# Minibinder design against a Shewanella DUF2057 domain-containing protein

The target was a DUF2057 domain-containing protein from an unclassified Shewanella.

Target sequence: MSKVIRCLFCLSIIISSFSSHAEYIVEVTLDINGMYQGKQEIGLQESKTLKKTDNTVLLLISQSYVHDNYATLNYTVIEYLISDPETRNELKLPSISTLVNNEASLSLGDDLSYSVTVREVNK

Starting binder: GIFRFEIDGYTVEVEVDDDDEDSKVTATLRDDDDGDEVLVARFPGVDPDNTRVLVDPDNKEVTLIEDD

This is the structural model for those sequences.
């Protein structure tokens, strides 16, 4: 009985995976004053390490999405201690929505800026 | 052209620059209490005649909309 239930649960997960959409990658140029300056390619629903020292990690979390050729970019930057990851600083970046393939940029004074271009994978 | 709106203690300024080669839209959110620019968003390479920008100051969100 329990093995049949587990098999049905696994089948449900597989069926959910078949509802995938076009794949996108985001070219992000990010400048956080005193913390990070660089370029990244990141998926819409991906976490990526920007910088790692012996004691700390700087992590970029993307919770972005595309609908009808519009991309909404939602990023959170987290700095955490490797020895105690629950003690952390979070910076939620302002959100920007723009067309796929069009560059857009945003700045908060002199402290933070980013630019993004959303590209469809396998053009 | 520049369009200016006031909402909830903020001023939103949307600048439309219709240069033949470098058309762009720029949205600026300014805090009315201290005059500081809180946020600036830039959308180069867009058609300014068919483009609008919505700014949500409370959530710090900027959205480009094309009417075509």
């Amino acid at each position: 009985m329990s093995k049949v239930i587990r098999c049905l649960f696994c089948l449900s997960i597989i069926i959910s995976s078949f509802s995938s959409h076009a794949e996108y990658i985001v070219e992000v140029t990010l400048d956080i004053n005193g913390m990070y300056q660089g370029k990244q390619e990141i998926g819409l629903q991906e976490s990526k390490t920007l910088k790692k020292t012996d004691n700390t990690v700087l992590l970029l979390i993307s919770q972005s999405y595309v609908h009808d050729n519009y991309a909404t970019l939602n990023y959170t930057v987290i700095e955490y201690l490797i020895s105690d990851p629950e003690t952390r600083n979070e910076l939620k970046l302002p959100s920007i929505s723009t067309l796929v393939n069009n560059e857009a940029s945003l700045s908060l004074g002199d402290d933070l800026s980013y630019s993004v271009t959303v590209r469809e994978v396998n053009k | 052209g520049i369009f200016r709106f006031e909402i909830d203690g903020y001023t939103v300024e949307v600048e439309v620059d219709d240069d033949d080669e470098d058309s762009k839209v720029t949205a600026t959110l300014r805090d009315d209490d201290d005059g500081d620019e809180v946020l600036v968003a830039r959308f180069p390479g867009v058609d300014p005649d068919n483009t609008r920008v919505l700014v949500d100051p409370d959530n710090k969100e900027v959205t480009l909309i094309e009417d075509d």

All structures and outcomes below were predicted by computation, and none was measured experimentally.

## 1. A41->F, P44->R, I65->V

The first candidate, with A41->F, P44->R and I65->V, was a large predicted loss against the starting binder. In the binder's strand 4, A41 had grazed target I96, S105 and L106, and P44 had rested against target E103. In strand 6, I65 had brushed target Y70. The candidate could not be placed reliably on the target. A phenyl ring may have been too large for alanine's space, although any of the changes could have contributed.

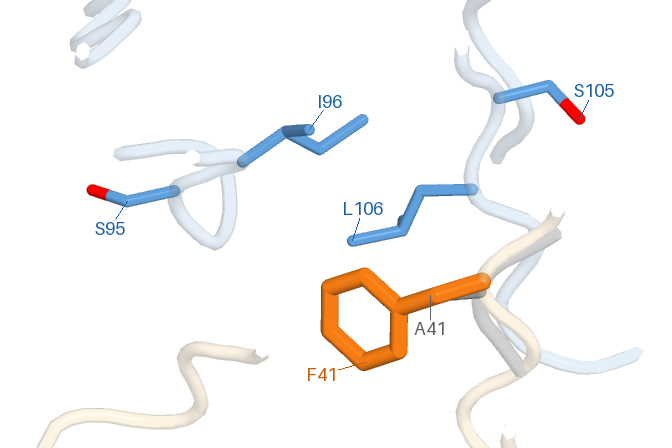
A41->F beside target S95, I96, S105 and L106, with the old side chain in gray, the new one in orange and target residues in blue. The close-ups each come from a single predicted structure, whose polar contacts are dashed; the discussion ignores those that don't recur across predictions.

## 2. A41->M, T63->N, E66->L

Combining A41->M, T63->N and E66->L gave a large predicted loss, with no dependable binding geometry. In the binder's strand 6, T63 had lain against target S97, while E66 had touched target L99 and made a backbone hydrogen bond to target Y70. Methionine, like phenylalanine, added bulk at binder position 41, again suggesting limited room. Replacing threonine, which favors strands, may also have hurt.

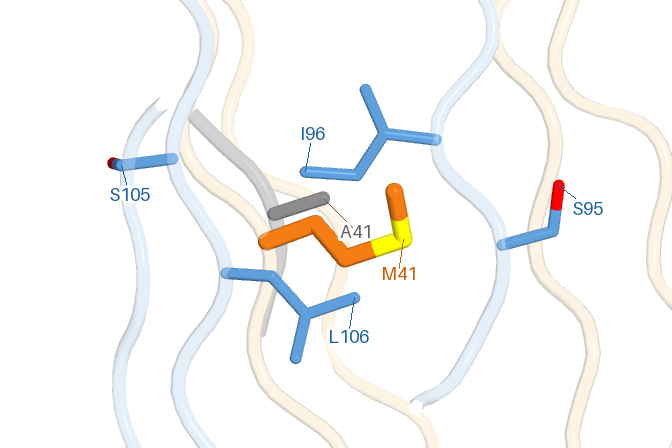
A41->M near target S95, I96, S105 and L106.

## 3. S23->P, P44->K, K60->Q

S23->P, P44->K and K60->Q produced a predicted gain, and this candidate became the running best. Binder K44 kept proline's contact with target E103 and added a backbone hydrogen bond to it. The neighboring binder G45 gained one to target N102, while binder E66 lost contact with target L99. Lysine has the backbone NH that proline lacks, so it plausibly extended the strand pairing.

In the binder's strand 6, Q60 preserved the contact with target P94 and the backbone bond to target S95. Binder position 23 lay in a loop off the interface. The share of each change was not isolated.

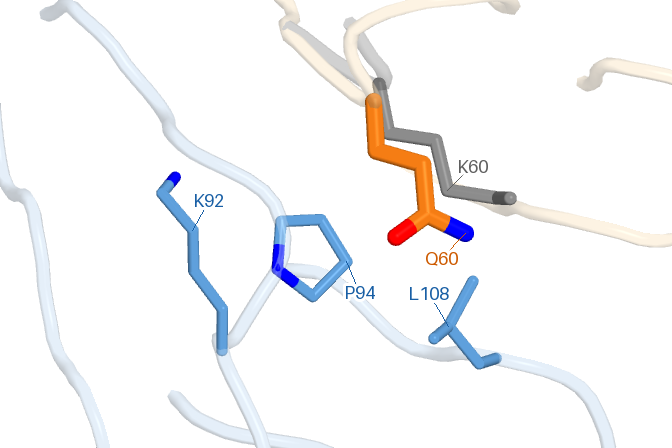
K60->Q with target K92, P94 and L108.

## 4. K44->R, P57->A, Q60->V

A large predicted loss followed K44->R, P57->A and Q60->V. Binder R44 engaged target E103 as lysine had. Binder V60 still touched target P94 but lacked the backbone bond to target S95, suggesting that this end of the pairing had loosened. Binder loop position 57 had no lasting target contact either way, though removing its proline could have made the loop more flexible.

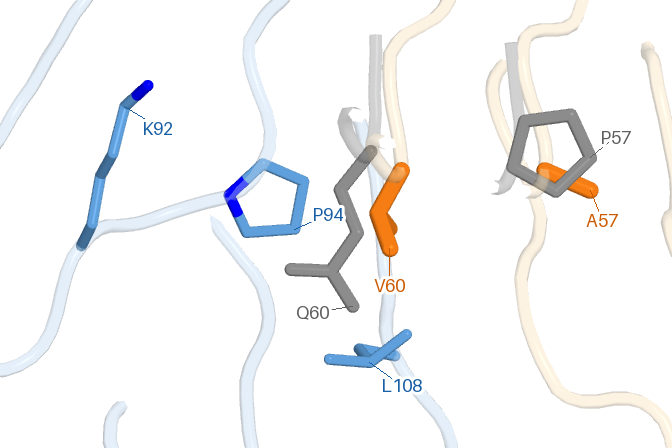
Q60->V and P57->A, with target K92, P94 and L108.

## 5. F43->P, K44->T, Q60->V

With F43->P, K44->T and Q60->V, the outcome was a large predicted loss, and the binder's placement became uncertain. Binder F43, in strand 4, had nestled against target I96, T98 and A104. Proline removed that broad hydrophobic surface and is also poorly suited to a strand. The other changes affected binder residues paired with target E103 and S95, so the cause may have been shared.

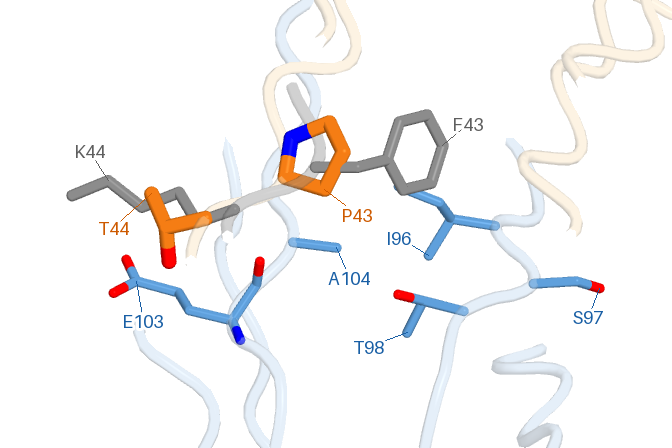
F43->P and K44->T, overlaid on the earlier design's pose, near target I96, S97, T98, E103 and A104.

## 6. L39->M, F43->Y, E61->D

Although chemically conservative, L39->M, F43->Y and E61->D amounted to a large predicted loss. Binder L39, in strand 4, had covered target P94, L106 and L108, and binder E61, in strand 6, had met target S95. No trustworthy complex emerged. Tyrosine's hydroxyl may have fitted poorly against the largely nonpolar patch around target I96, and aspartate is less favorable in strands than glutamate.

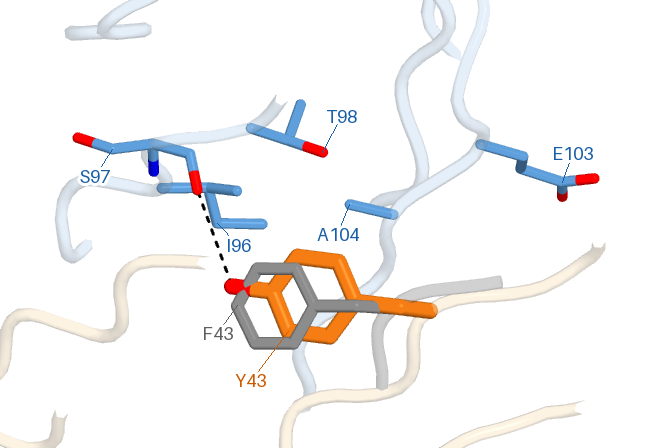
F43->Y beside target I96, S97, T98, E103 and A104.

## 7. A41->E, F43->E, K44->R

The candidate carrying A41->E, F43->E and K44->R registered a large predicted loss and had no well-defined position on the target. Binder A41 and F43 had both faced target I96 and its neighbors. Burying carboxylates there would probably cost more in lost hydration than it returned. Binder R44 had preserved the contacts with target E103 in candidate 4, making it a less obvious suspect.

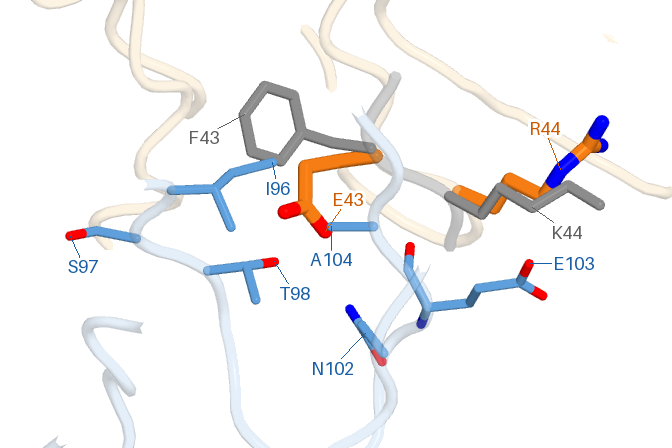
F43->E and K44->R, superimposed on the earlier design's pose, with target I96, T98, N102, E103 and A104.

## 8. F43->T, K44->Y

Pairing F43->T with K44->Y led to a large predicted loss. Threonine offered much less surface to target I96, T98 and A104, and tyrosine removed the positive charge beside target E103. Both residues suit strands, so side-chain fit seemed the likelier problem, but the modelled complex was too uncertain to show new contacts.

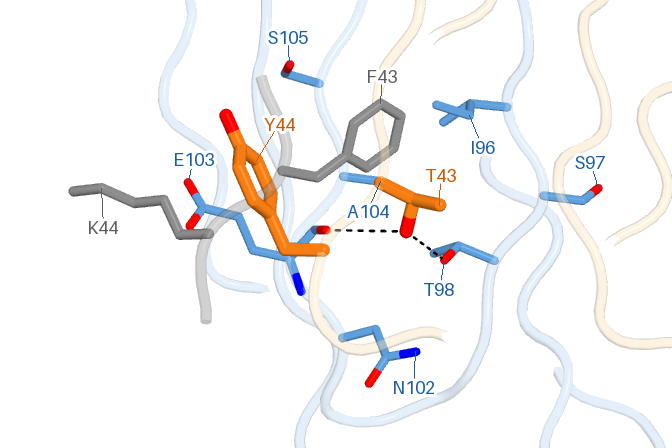
F43->T and K44->Y near target I96, T98, N102, E103 and A104.

## 9. R42->F, F43->V

R42->F with F43->V was a large predicted loss, leaving the binding mode unresolved. Binder R42, in strand 4, had bonded to target S105 through its backbone. Adjacent strand residues point in opposite directions, so a ring at binder position 42 was unlikely to replace the one removed from 43. Valine stayed hydrophobic but may have been too short to span target I96, T98 and A104.

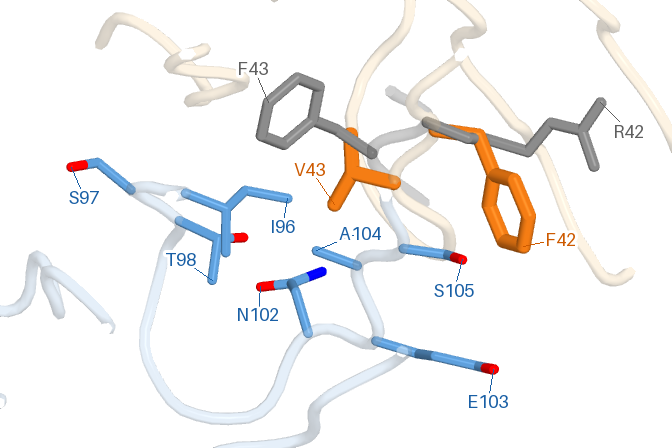
F43->V and R42->F with target I96, T98, E103, A104 and S105.

## 10. R42->A, Q60->W, E61->Q

R42->A, Q60->W and E61->Q left the prediction essentially unchanged, and the running best was retained. Binder A42 kept the backbone bond to target S105, suggesting that arginine's side chain was dispensable. Binder Q61 still met target S95. Binder W60 preserved its contacts with target P94 and S95 and also reached target L108, but the extra hydrophobic contact brought no net benefit in this combination.

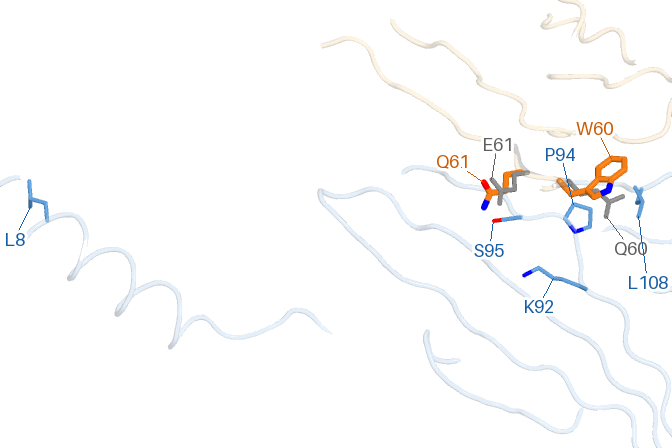
Q60->W and E61->Q with target L8, K92, P94, S95 and L108.

## 11. R4->Y, T51->V

R4->Y and T51->V yielded a predicted gain, and both were carried into the running best. The positions lay in the binder's strands 1 and 5, and neither touched the target consistently before or after. Contacts therefore did not explain the result. Tyrosine and valine both favor strands and may have steadied the binder's fold.

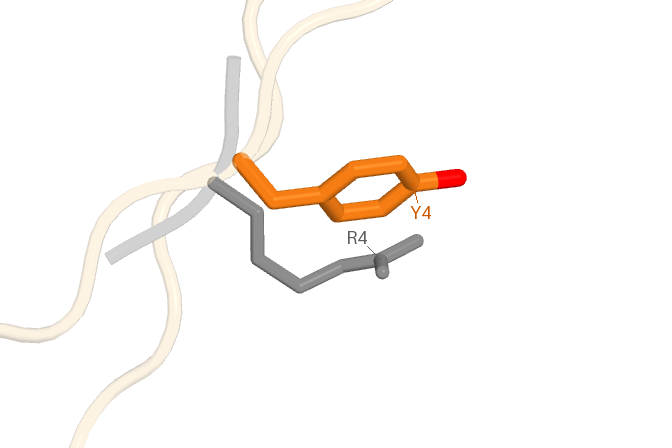
R4->Y, with no target residue close enough to be drawn.

## 12. K44->E, L64->V, E66->V

Changing K44->E, L64->V and E66->V brought a large predicted loss, and no credible docked arrangement remained. Binder K44 had hydrogen-bonded to target N102 and E103, and glutamate there would be expected to repel E103. In the binder's strand 6, L64 had paired with target S97 and touched target L99, which the shorter valine might not reach. Binder E66 had supplied the backbone bond to target Y70.

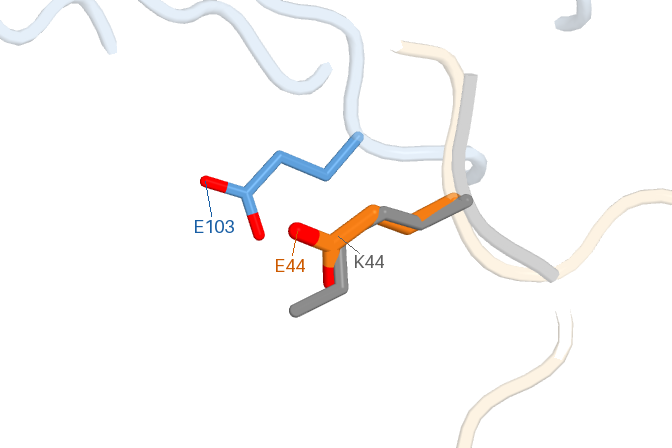
K44->E beside target E103.

## 13. F43->E, I65->D

For F43->E and I65->D, the result was a large predicted loss. Binder E43 hydrogen-bonded to target T98, N102 and the backbone of L99, and still touched A104, but no longer contacted I96. Binder D65 sat more closely against target Y70 than isoleucine had, and binder K44 gained a salt bridge with target E103.

Meanwhile, binder G45 lost its bond to target N102, and binder L64 lost contact with target L99. The new polar interactions apparently could not make up for the lost nonpolar packing, and aspartate may also have weakened strand 6.

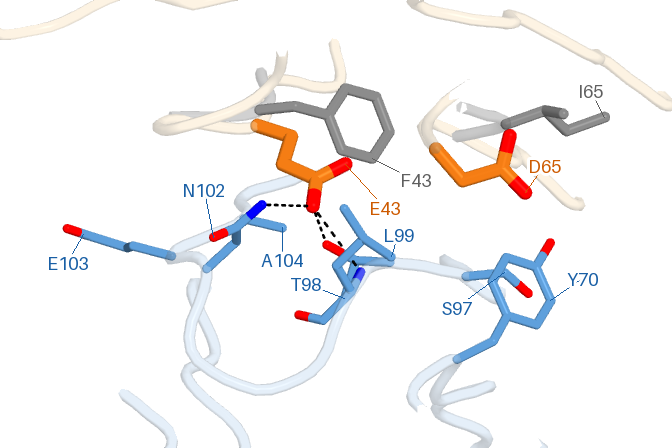
F43->E and I65->D with target Y70, T98, L99, N102 and A104.

## 14. F5->Y, D22->N, D68->N

A predicted gain came from F5->Y, D22->N and D68->N, which all entered the running best. Binder position 5 lay in strand 1 and the other two in loops, all without persistent target contacts. Elsewhere, binder K44 formed a salt bridge with target E103, and binder L39 lost contact with target P94. Removing two negative charges from an acidic binder may have eased repulsion, but any effect on the interface was indirect.

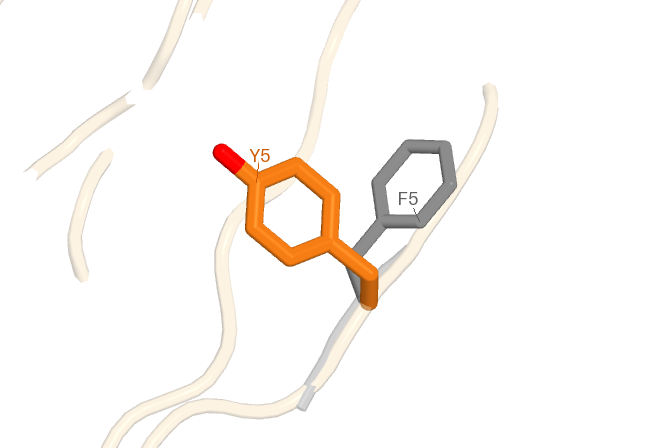
F5->Y, with no target residue within drawing range.

## 15. I7->V, K24->E

I7->V and K24->E made no appreciable predicted difference and were not kept. These positions, in the binder's strands 1 and 3, stayed clear of the interface. A slightly smaller hydrophobic residue and a charge reversal appeared to be tolerated together there.

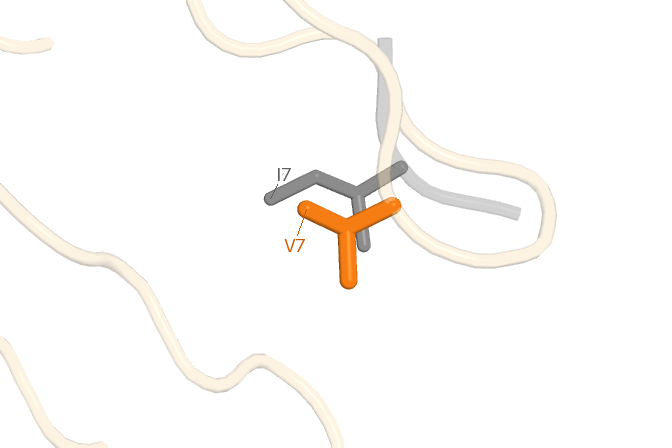
I7->V, with no target residue near enough to show.

## 16. I2->T, I7->V, K24->E

Together, I2->T, I7->V and K24->E were neutral in the prediction, so the running best stood. Binder position 2, in strand 1, also lay off the interface. Binder L39 regained contact with target P94, while binder K44 lost its salt bridge with target E103. That exchange suggested the salt bridge alone was not decisive.

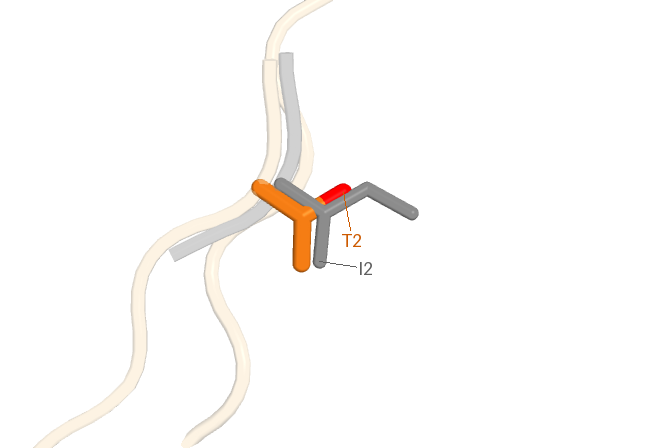
I2->T, with no target residue drawn nearby.

## 17. V38->A, L39->F, L64->I

V38->A, L39->F and L64->I resulted in a predicted loss. In the binder's strand 4, V38 had skimmed target S107, L108 and G109, whereas alanine brushed only L108. Binder F39 contacted target L106 and L108 as leucine had. Binder I64 kept the backbone bond to target S97 but shifted its contact from target L99 to T98, and binder E66 now touched L99. Reduced coverage at binder position 38 or altered branching at 64 could have contributed.

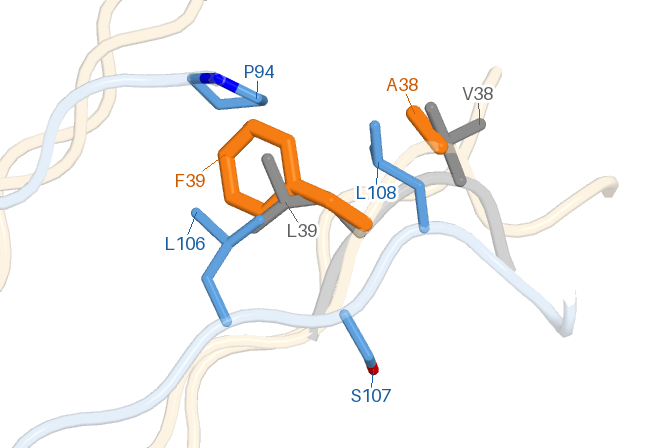
L39->F and V38->A with target P94, L106, S107 and L108.

## The final design and what the target favors

The best design was candidate 14, which accumulated the changes from candidates 3, 11 and 14. It was a large predicted gain over the start, with a confidently modelled interface.

Final binder: GIFYYEIDGYTVEVEVDDDDENPKVTATLRDDDDGDEVLVARFKGVDPDNVRVLVDPDNQEVTLIEDN

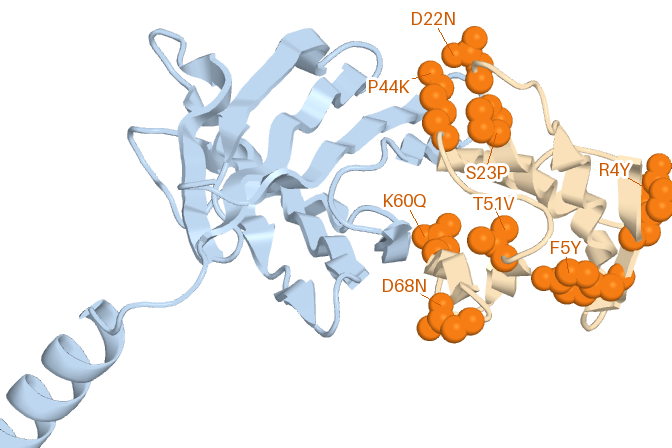
The final complex, with the target in pale blue, the binder in pale orange and side chains differing from the start as orange spheres.

The predictions favored a binder that paired its backbone with two target strands. Binder V40, R42 and K44 bonded to target S107, S105 and E103, while binder Q60, V62 and L64 bonded to target S95 and S97. Backbone bonds from binder K44 and G45 to target N102, and from binder E66 to target Y70, completed the arrangement.

Among the binder's side chains, the predictions favored phenylalanine at 43 over target I96, T98 and A104. Every candidate replacing it was a large predicted loss, though each carried other changes. They also favored leucine at 39 against target L106 and L108, leucine at 64 against target L99, small alanine at 41, and lysine at 44 beside target E103. Binder position 60 accommodated lysine, glutamine or tryptophan, and 42 tolerated alanine. Changes away from the interface also produced predicted gains.

The features to avoid, as inferred from combined changes, were bulk or charge at binder position 41, proline in the pairing strands, valine at 60, an acidic residue facing target E103, and polar contacts obtained at the expense of hydrophobic packing.